# Mutating a nanobody against the DnaA C-terminal domain-containing protein

The target is a chromosomal replication initiator DnaA C-terminal domain-containing protein from Pseudomonadota, possibly just one domain of it.

Target sequence: MKEYIFKQYTENICTHLGIESSDLFVKSREAGVVEARQLLFYLCHDKRQMKFTEIKSYADKVGLVQDVSNIAHAVHSFKAKVDKDPDLLHIIQKLNKIEH

Starting nanobody: QVQLVESGGGSVQAGGSLRLSCAASGKTSSNYVMGWFRQAPGKEREGVAALRLASGSTYYADSVKGRFTVSLDNAKNTVYLQMNSLKPEDTALYYCAAKGLSLSSLLRPESYDYWGQGTQVTVSA

The site is mostly helical. It combines hydrophobic target residues such as L17, L39, F78, L88 and I91 with polar and charged ones, including H16, E35, K81, D85 and D87.

The starting binder reaches it with two loops. In CDR2, R52 lies against target H16 and hydrogen-bonds to it, while A54 rests on target G18. In CDR3, L101 and L103 make largely hydrophobic contacts, and S104 meets target D85 and L88.

All structures and outcomes here are computed predictions, and none is a measurement. Each step mutates the working design, meaning the best one so far.

## 1. S102F

In complex with the target, the S102F variant is predicted to have much lower affinity. Binder S102, in CDR3, only grazes target L17. With phenylalanine there is no reliable pose, so contacts cannot explain the loss. The bulky ring may disturb the loop between the two leucines. The starting sequence remains the working design.

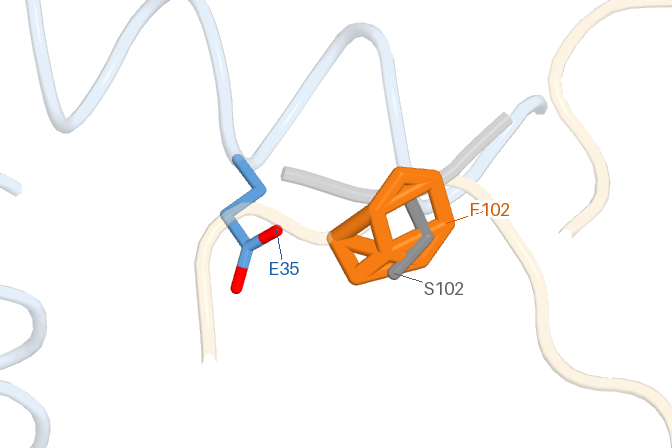
S102F near target E35, with the old side chain in gray, the new one in orange and the target in blue. Throughout, dashed lines are the polar contacts of just the one model drawn; some don't hold up in repeat predictions, and the text doesn't count them.

## 2. R52N and L101G

R52N with L101G is predicted to make a far looser binder, and the pair is dropped. Before the change, binder R52 engages target H16, and binder L101 covers target L17, I19, G32 and V33. Asparagine has less reach and glycine has no side chain, so either could be responsible. The variant cannot be placed with confidence.

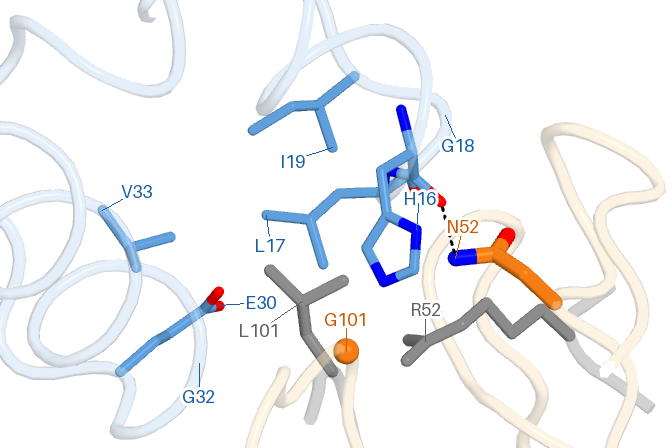
R52N and L101G, with target H16, L17, I19, G32 and V33.

## 3. L101G

When L101G alone is introduced, modelled binding is greatly weakened. No dependable pose emerges, and the mutation is discarded. Removing this leucine is enough for a large loss even with binder R52 intact. The probable cost is its packing around target L17 and G32, perhaps along with a floppier CDR3.

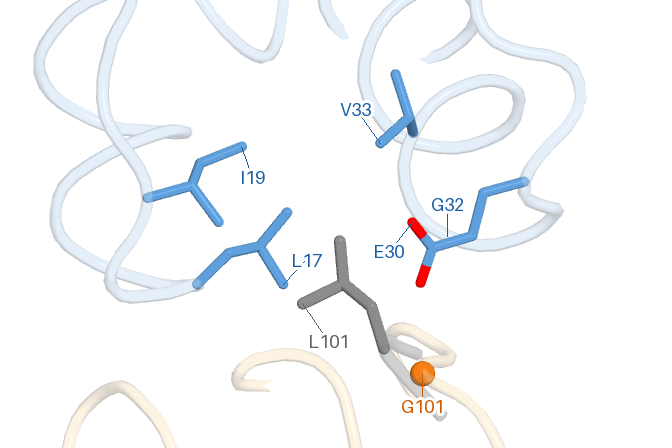
L101G beside target L17, I19, E30, G32 and V33.

## 4. L101D and S102I

As I read the prediction, L101D with S102I is a large loss for binding. Aspartate puts a charge where binder L101 meets nonpolar target residues, and isoleucine adds bulk where binder S102 hardly reaches target L17. Either could hurt, but there is no trustworthy pose to inspect. Neither is kept.

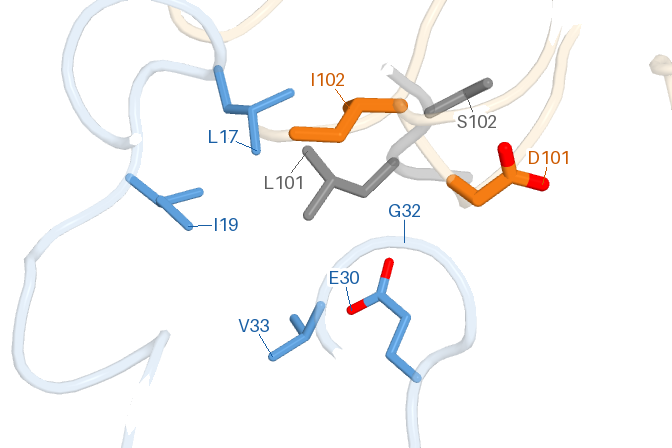
L101D and S102I laid onto the earlier design's pose, with target L17, I19, G32 and V33.

## 5. R52L and L101T

With R52L and L101T, the binder is expected to hold the target far less tightly. Leucine cannot reproduce the arginine's side-chain hydrogen bond to target H16, and threonine offers less hydrophobic surface to the patch around target L17. The pose is unresolved, so both explanations are inferences. The working design is unchanged.

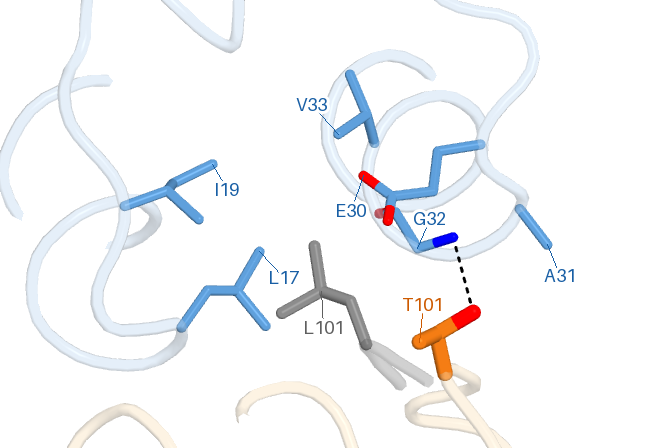
L101T, with target L17, I19, G32 and V33.

## 6. R52M and S105Y

The modelled complex suggests that R52M with S105Y tightens binding. Binder M52 gives up the hydrogen bond to target H16 but lies against both H16 and L17. Binder S57 and Y59 now supply hydrogen bonds to that histidine, S57 to its backbone.

In CDR3, S105 only brushes target D85 and D87, whereas Y105 rests on target K84 and D85 and bonds to D85 through its own backbone. Meanwhile, binder S104 loses its bond to target D85, and binder L103 leaves target F78 and L88. The added packing plausibly outweighs these losses, though neither mutation can be credited alone. Both enter the working design.

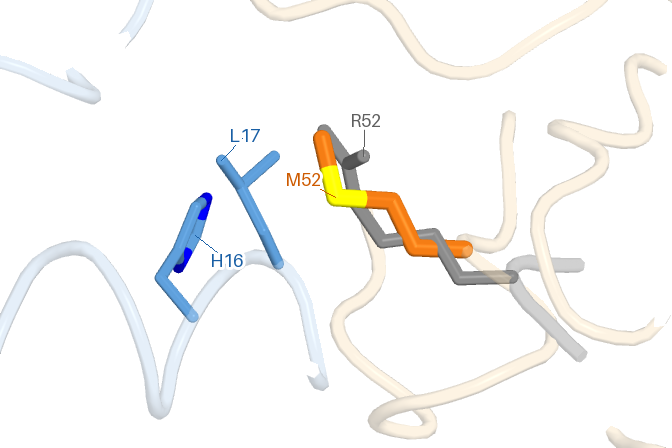
R52M next to target H16 and L17.

## 7. L103I

L103I is computed to be an affinity-enhancing change, and it is carried forward. Like the leucine, binder I103 sits among target L17, E35, A36 and L39, with a hydrogen bond from its backbone to E35. It also reaches target I91. The two side chains are the same size, so the gain probably comes from branching that better fits this largely hydrophobic surface.

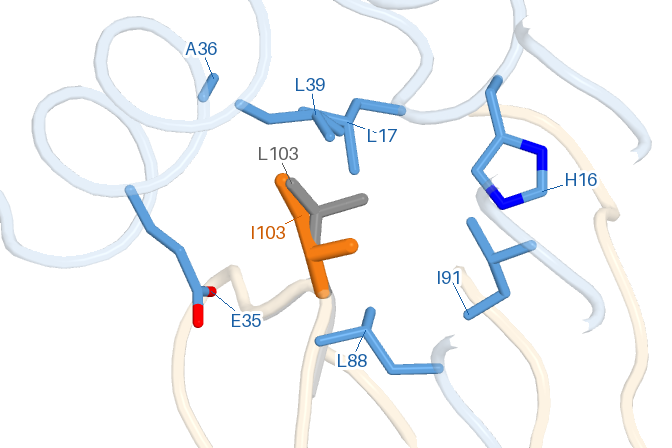
L103I among target L17, E35, A36, L39 and I91.

## 8. Y59T

Y59T is predicted to make the binder tighter than the working design. Binder Y59 hydrogen-bonds to target H16 and leans on H16 and I91, while the smaller threonine only skims I91. Binder S57 now settles against target H16 and bonds to its side chain, although binder I103 loses contact with target I91. Removing the ring may let CDR2 seat more closely on the histidine. T59 is kept.

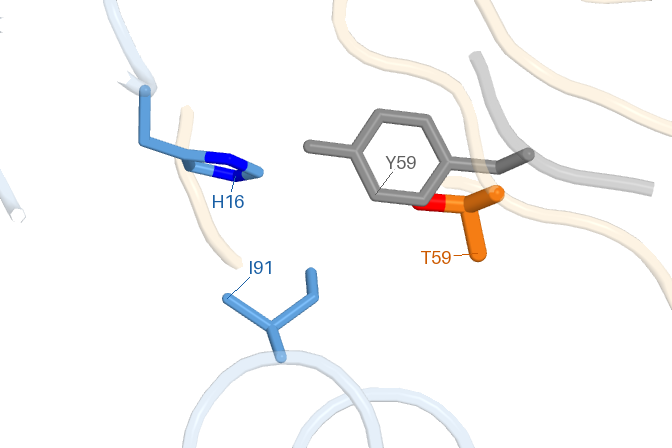
Y59T, with target H16 and I91.

## 9. Y105S and L107P

When Y105S and L107P go into the working design, predicted binding is sharply weakened. Binder Y105 spans target K81, K84 and D85, while serine loses that packing and the backbone bond, leaving only a faint contact with target D87. Binder L107 rests on target D87, but proline finds no lasting partner.

Binder S57 also lets go of target H16, and new contacts from binder L101 and I103 do not compensate. This suggests a shift across the interface that cannot be assigned to one mutation. Both are dropped.

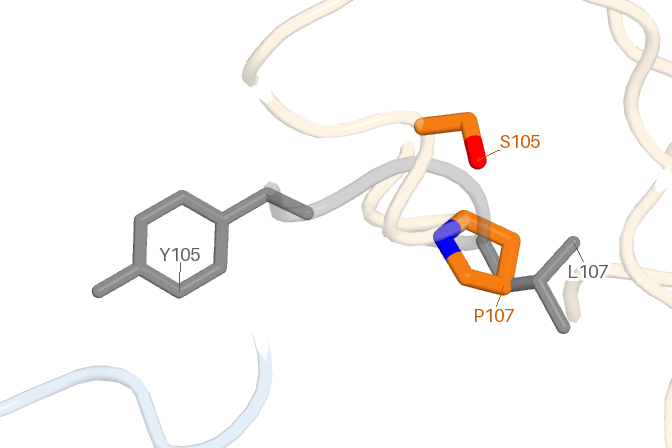
Y105S and L107P, with the old binder laid onto the new pose and no target residue near enough to draw.

## 10. S55Y

I read S55Y as a large predicted loss for binding. Binder S55, in CDR2, hydrogen-bonds to the backbone of target H16. Tyrosine exchanges that bond for packing against target T15 and H16. A short hydroxyl side chain seems to suit this exposed backbone better than a ring that carries its hydroxyl much farther out. S55 stays.

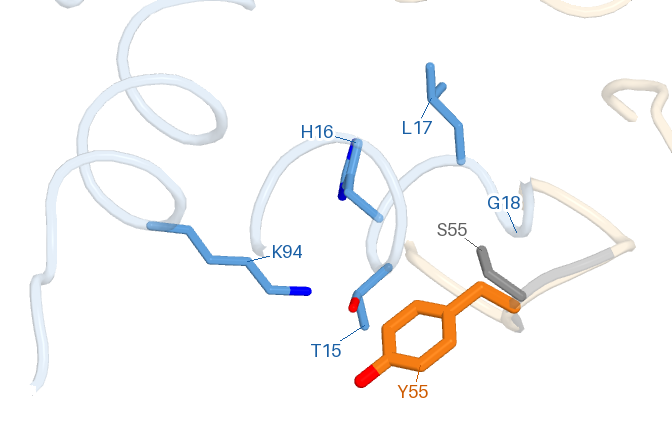
S55Y beside target T15, H16, L17, G18 and K94.

## 11. S102R

With S102R, the binder is expected to bind less tightly. Binder S102 makes only glancing contact with target L17 and E35. Arginine forms a salt bridge with target E35, but also brings its positive charge close to target K81.

Binder I103 regains target I91, while binder L101 and S104 lose their packing on target G32 and L88, respectively. Repulsion and disturbed neighbours may cost more than the salt bridge returns. The mutation is not kept.

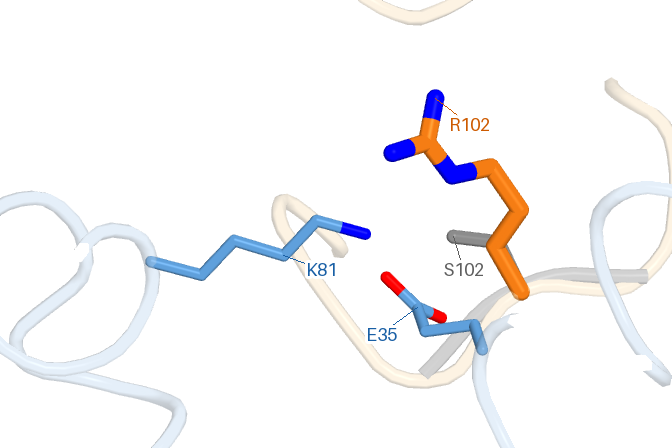
S102R, with target E35 and K81.

## 12. S104F

The modelled complex suggests that S104F greatly loosens binding. In the working design, binder S104 hydrogen-bonds to target E35 and touches target L88. Phenylalanine spreads over target E35, F78, K81 and L88 but cannot make that side-chain bond.

Binder L101 and I103 each pick up a contact, yet I103 leaves target A36 and binder Y105 leaves target K81. The ring may crowd its neighbours while depriving the glutamate of a polar partner. S104 is retained.

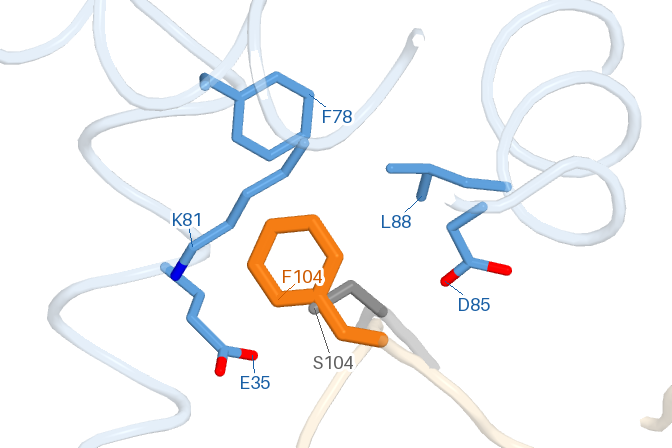
S104F among target E35, F78, K81, D85 and L88.

## 13. S57V

S57V is predicted to be a strongly affinity-reducing change. Binder S57 sits against target H16 and bonds to both its backbone and its side chain. Valine has no hydroxyl and contacts target K94 instead.

Binder M52 also comes off target H16 and L17, and binder A54 off target G18, despite new packing by binder S55 and L106. The serine appears to help hold CDR2 in position, and it stays.

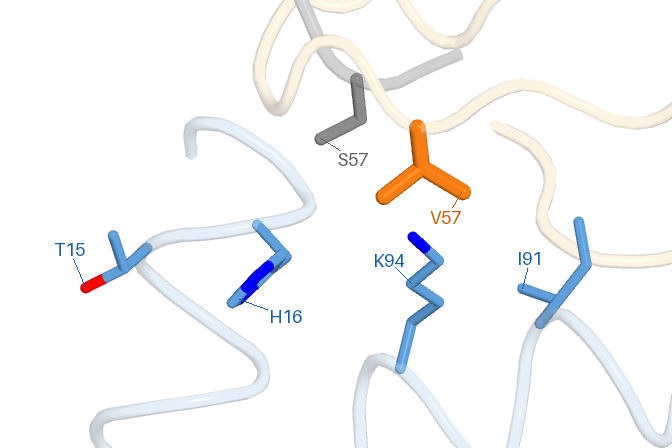
S57V, with target T15, H16, I91 and K94.

## 14. M52Y and L107F

M52Y with L107F is predicted to give a tighter binder. Each aromatic residue keeps its predecessor's partners: binder Y52 lies on target H16 and L17, and binder F107 on target D87. Binder I103 recovers target I91, while binder S57 loses its bond to the side chain of target H16 but keeps the one to the backbone.

Broader, more rigid side chains may cover these surfaces better, but the contacts do not clearly explain the gain or show which mutation supplies it. Both join the working design.

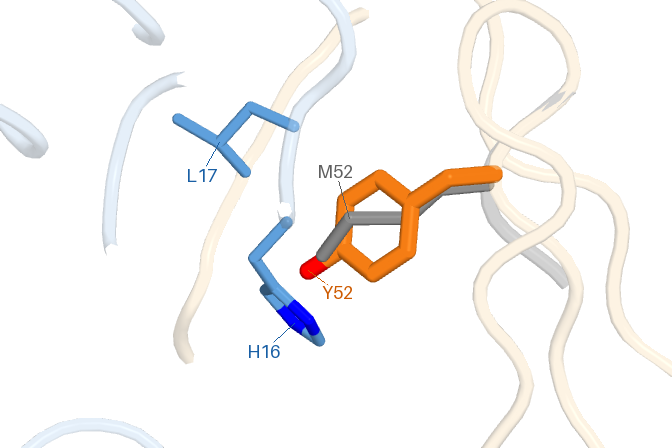
M52Y against target H16 and L17.

## 15. Y52P and F107H

When Y52P and F107H are introduced, computed binding is much weaker. Binder P52 has no persistent contact to replace the tyrosine's packing on target H16 and L17. Binder H107 only skims target D87, where phenylalanine rests against it.

Binder S57 switches from target H16 to K94, and added packing by binder S55 and Y105 does not make up the difference. Proline may distort CDR2, though the histidine could also contribute. The pair is discarded.

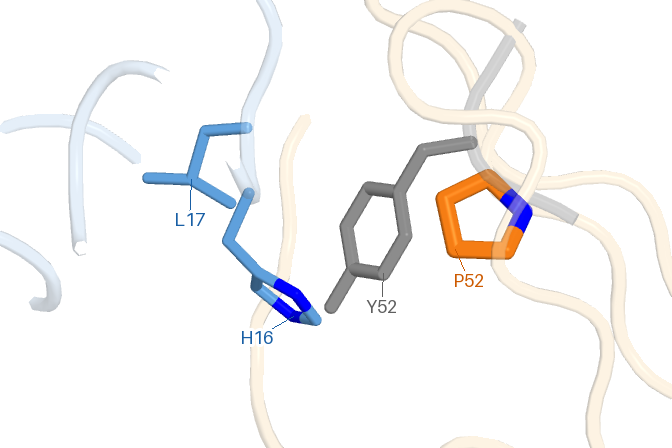
Y52P, with target H16 and L17.

## 16. S102P

By my reading of the model, S102P is a large loss for binding. Binder S102 lightly touches target L17 and E35, and proline just as lightly touches target G32 and E35, so the contacts explain little. Proline restricts the backbone and removes its amide hydrogen. Together with the phenylalanine and arginine results, this suggests that CDR3 needs a small, adaptable residue here. S102 stays.

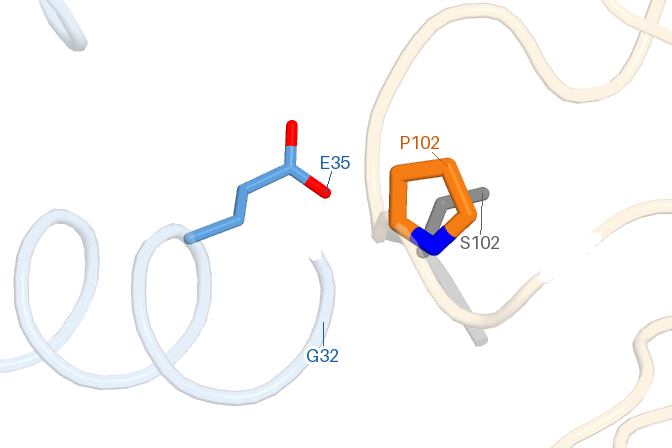
S102P near target G32 and E35.

## 17. L101G and Y105V

With L101G and Y105V, the binder is expected to bind far more weakly. Binder L101 lies against target L17 and G32, whereas glycine scarcely reaches G32. Binder V105 keeps its backbone bond to target D85 but loses the tyrosine's packing on target K81 and D85. Binder L106 gains a contact with target I91.

L101G alone is very damaging in step 3, so the valine's share is unknown. Neither mutation is carried forward.

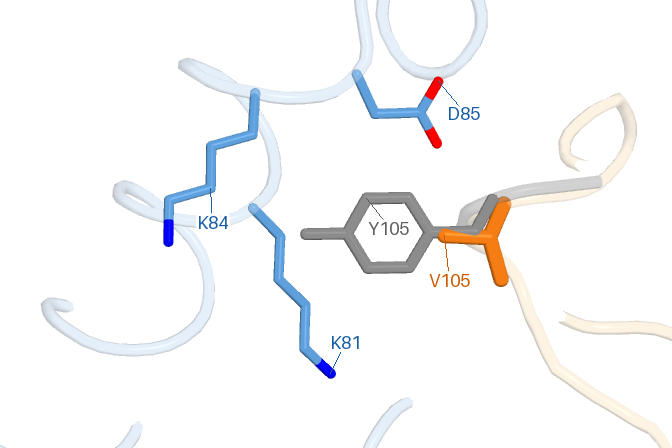
Y105V beside target K81, K84 and D85.

## The final design

The best design is the one from step 14, which is predicted to bind far better than the start and has a confidently modelled interface. Relative to the starting nanobody, it carries R52Y, Y59T, L103I, S105Y and L107F.

Final sequence: QVQLVESGGGSVQAGGSLRLSCAASGKTSSNYVMGWFRQAPGKEREGVAALYLASGSTTYADSVKGRFTVSLDNAKNTVYLQMNSLKPEDTALYYCAAKGLSISYLFRPESYDYWGQGTQVTVSA

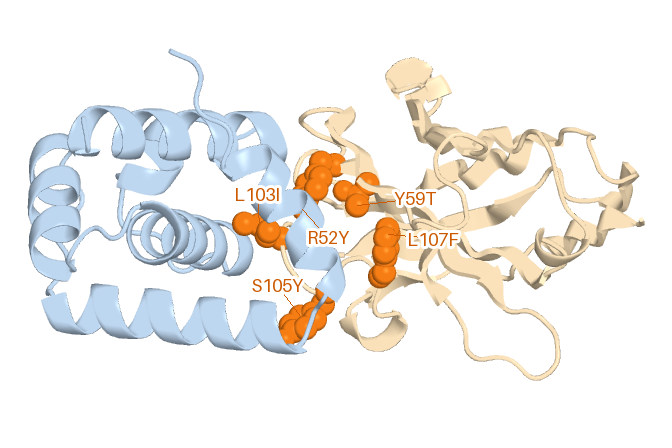
The whole final complex, with the target in pale blue, the binder in pale orange and side chains that differ from the start as orange spheres.

## What this target wants from a binder

Around target H16 and L17, the predictions favor a CDR2 that combines packing with short hydrogen-bonding side chains. Binder S55 and S57 both bond to the backbone of target H16, and threonine does better than tyrosine at binder position 59. Methionine or tyrosine at binder position 52 covers both target residues, though each arrives with a second mutation.

In CDR3, they favor leucine at 101 against target L17 and G32, and isoleucine at 103 against target L17, A36, L39 and I91. Serines suit binder positions 102 and 104, with the latter bonding to target E35. Binder Y105 and F107 cover the charged patch of target K81, D85 and D87, although neither is tested alone.

The predictions argue against stripping the side chain from binder position 101, placing bulk or proline at 102, or replacing the serines at 55, 57 and 104 with larger, more hydrophobic residues. At this site, extra packing or a new salt bridge can still accompany weaker predicted binding when existing contacts are displaced.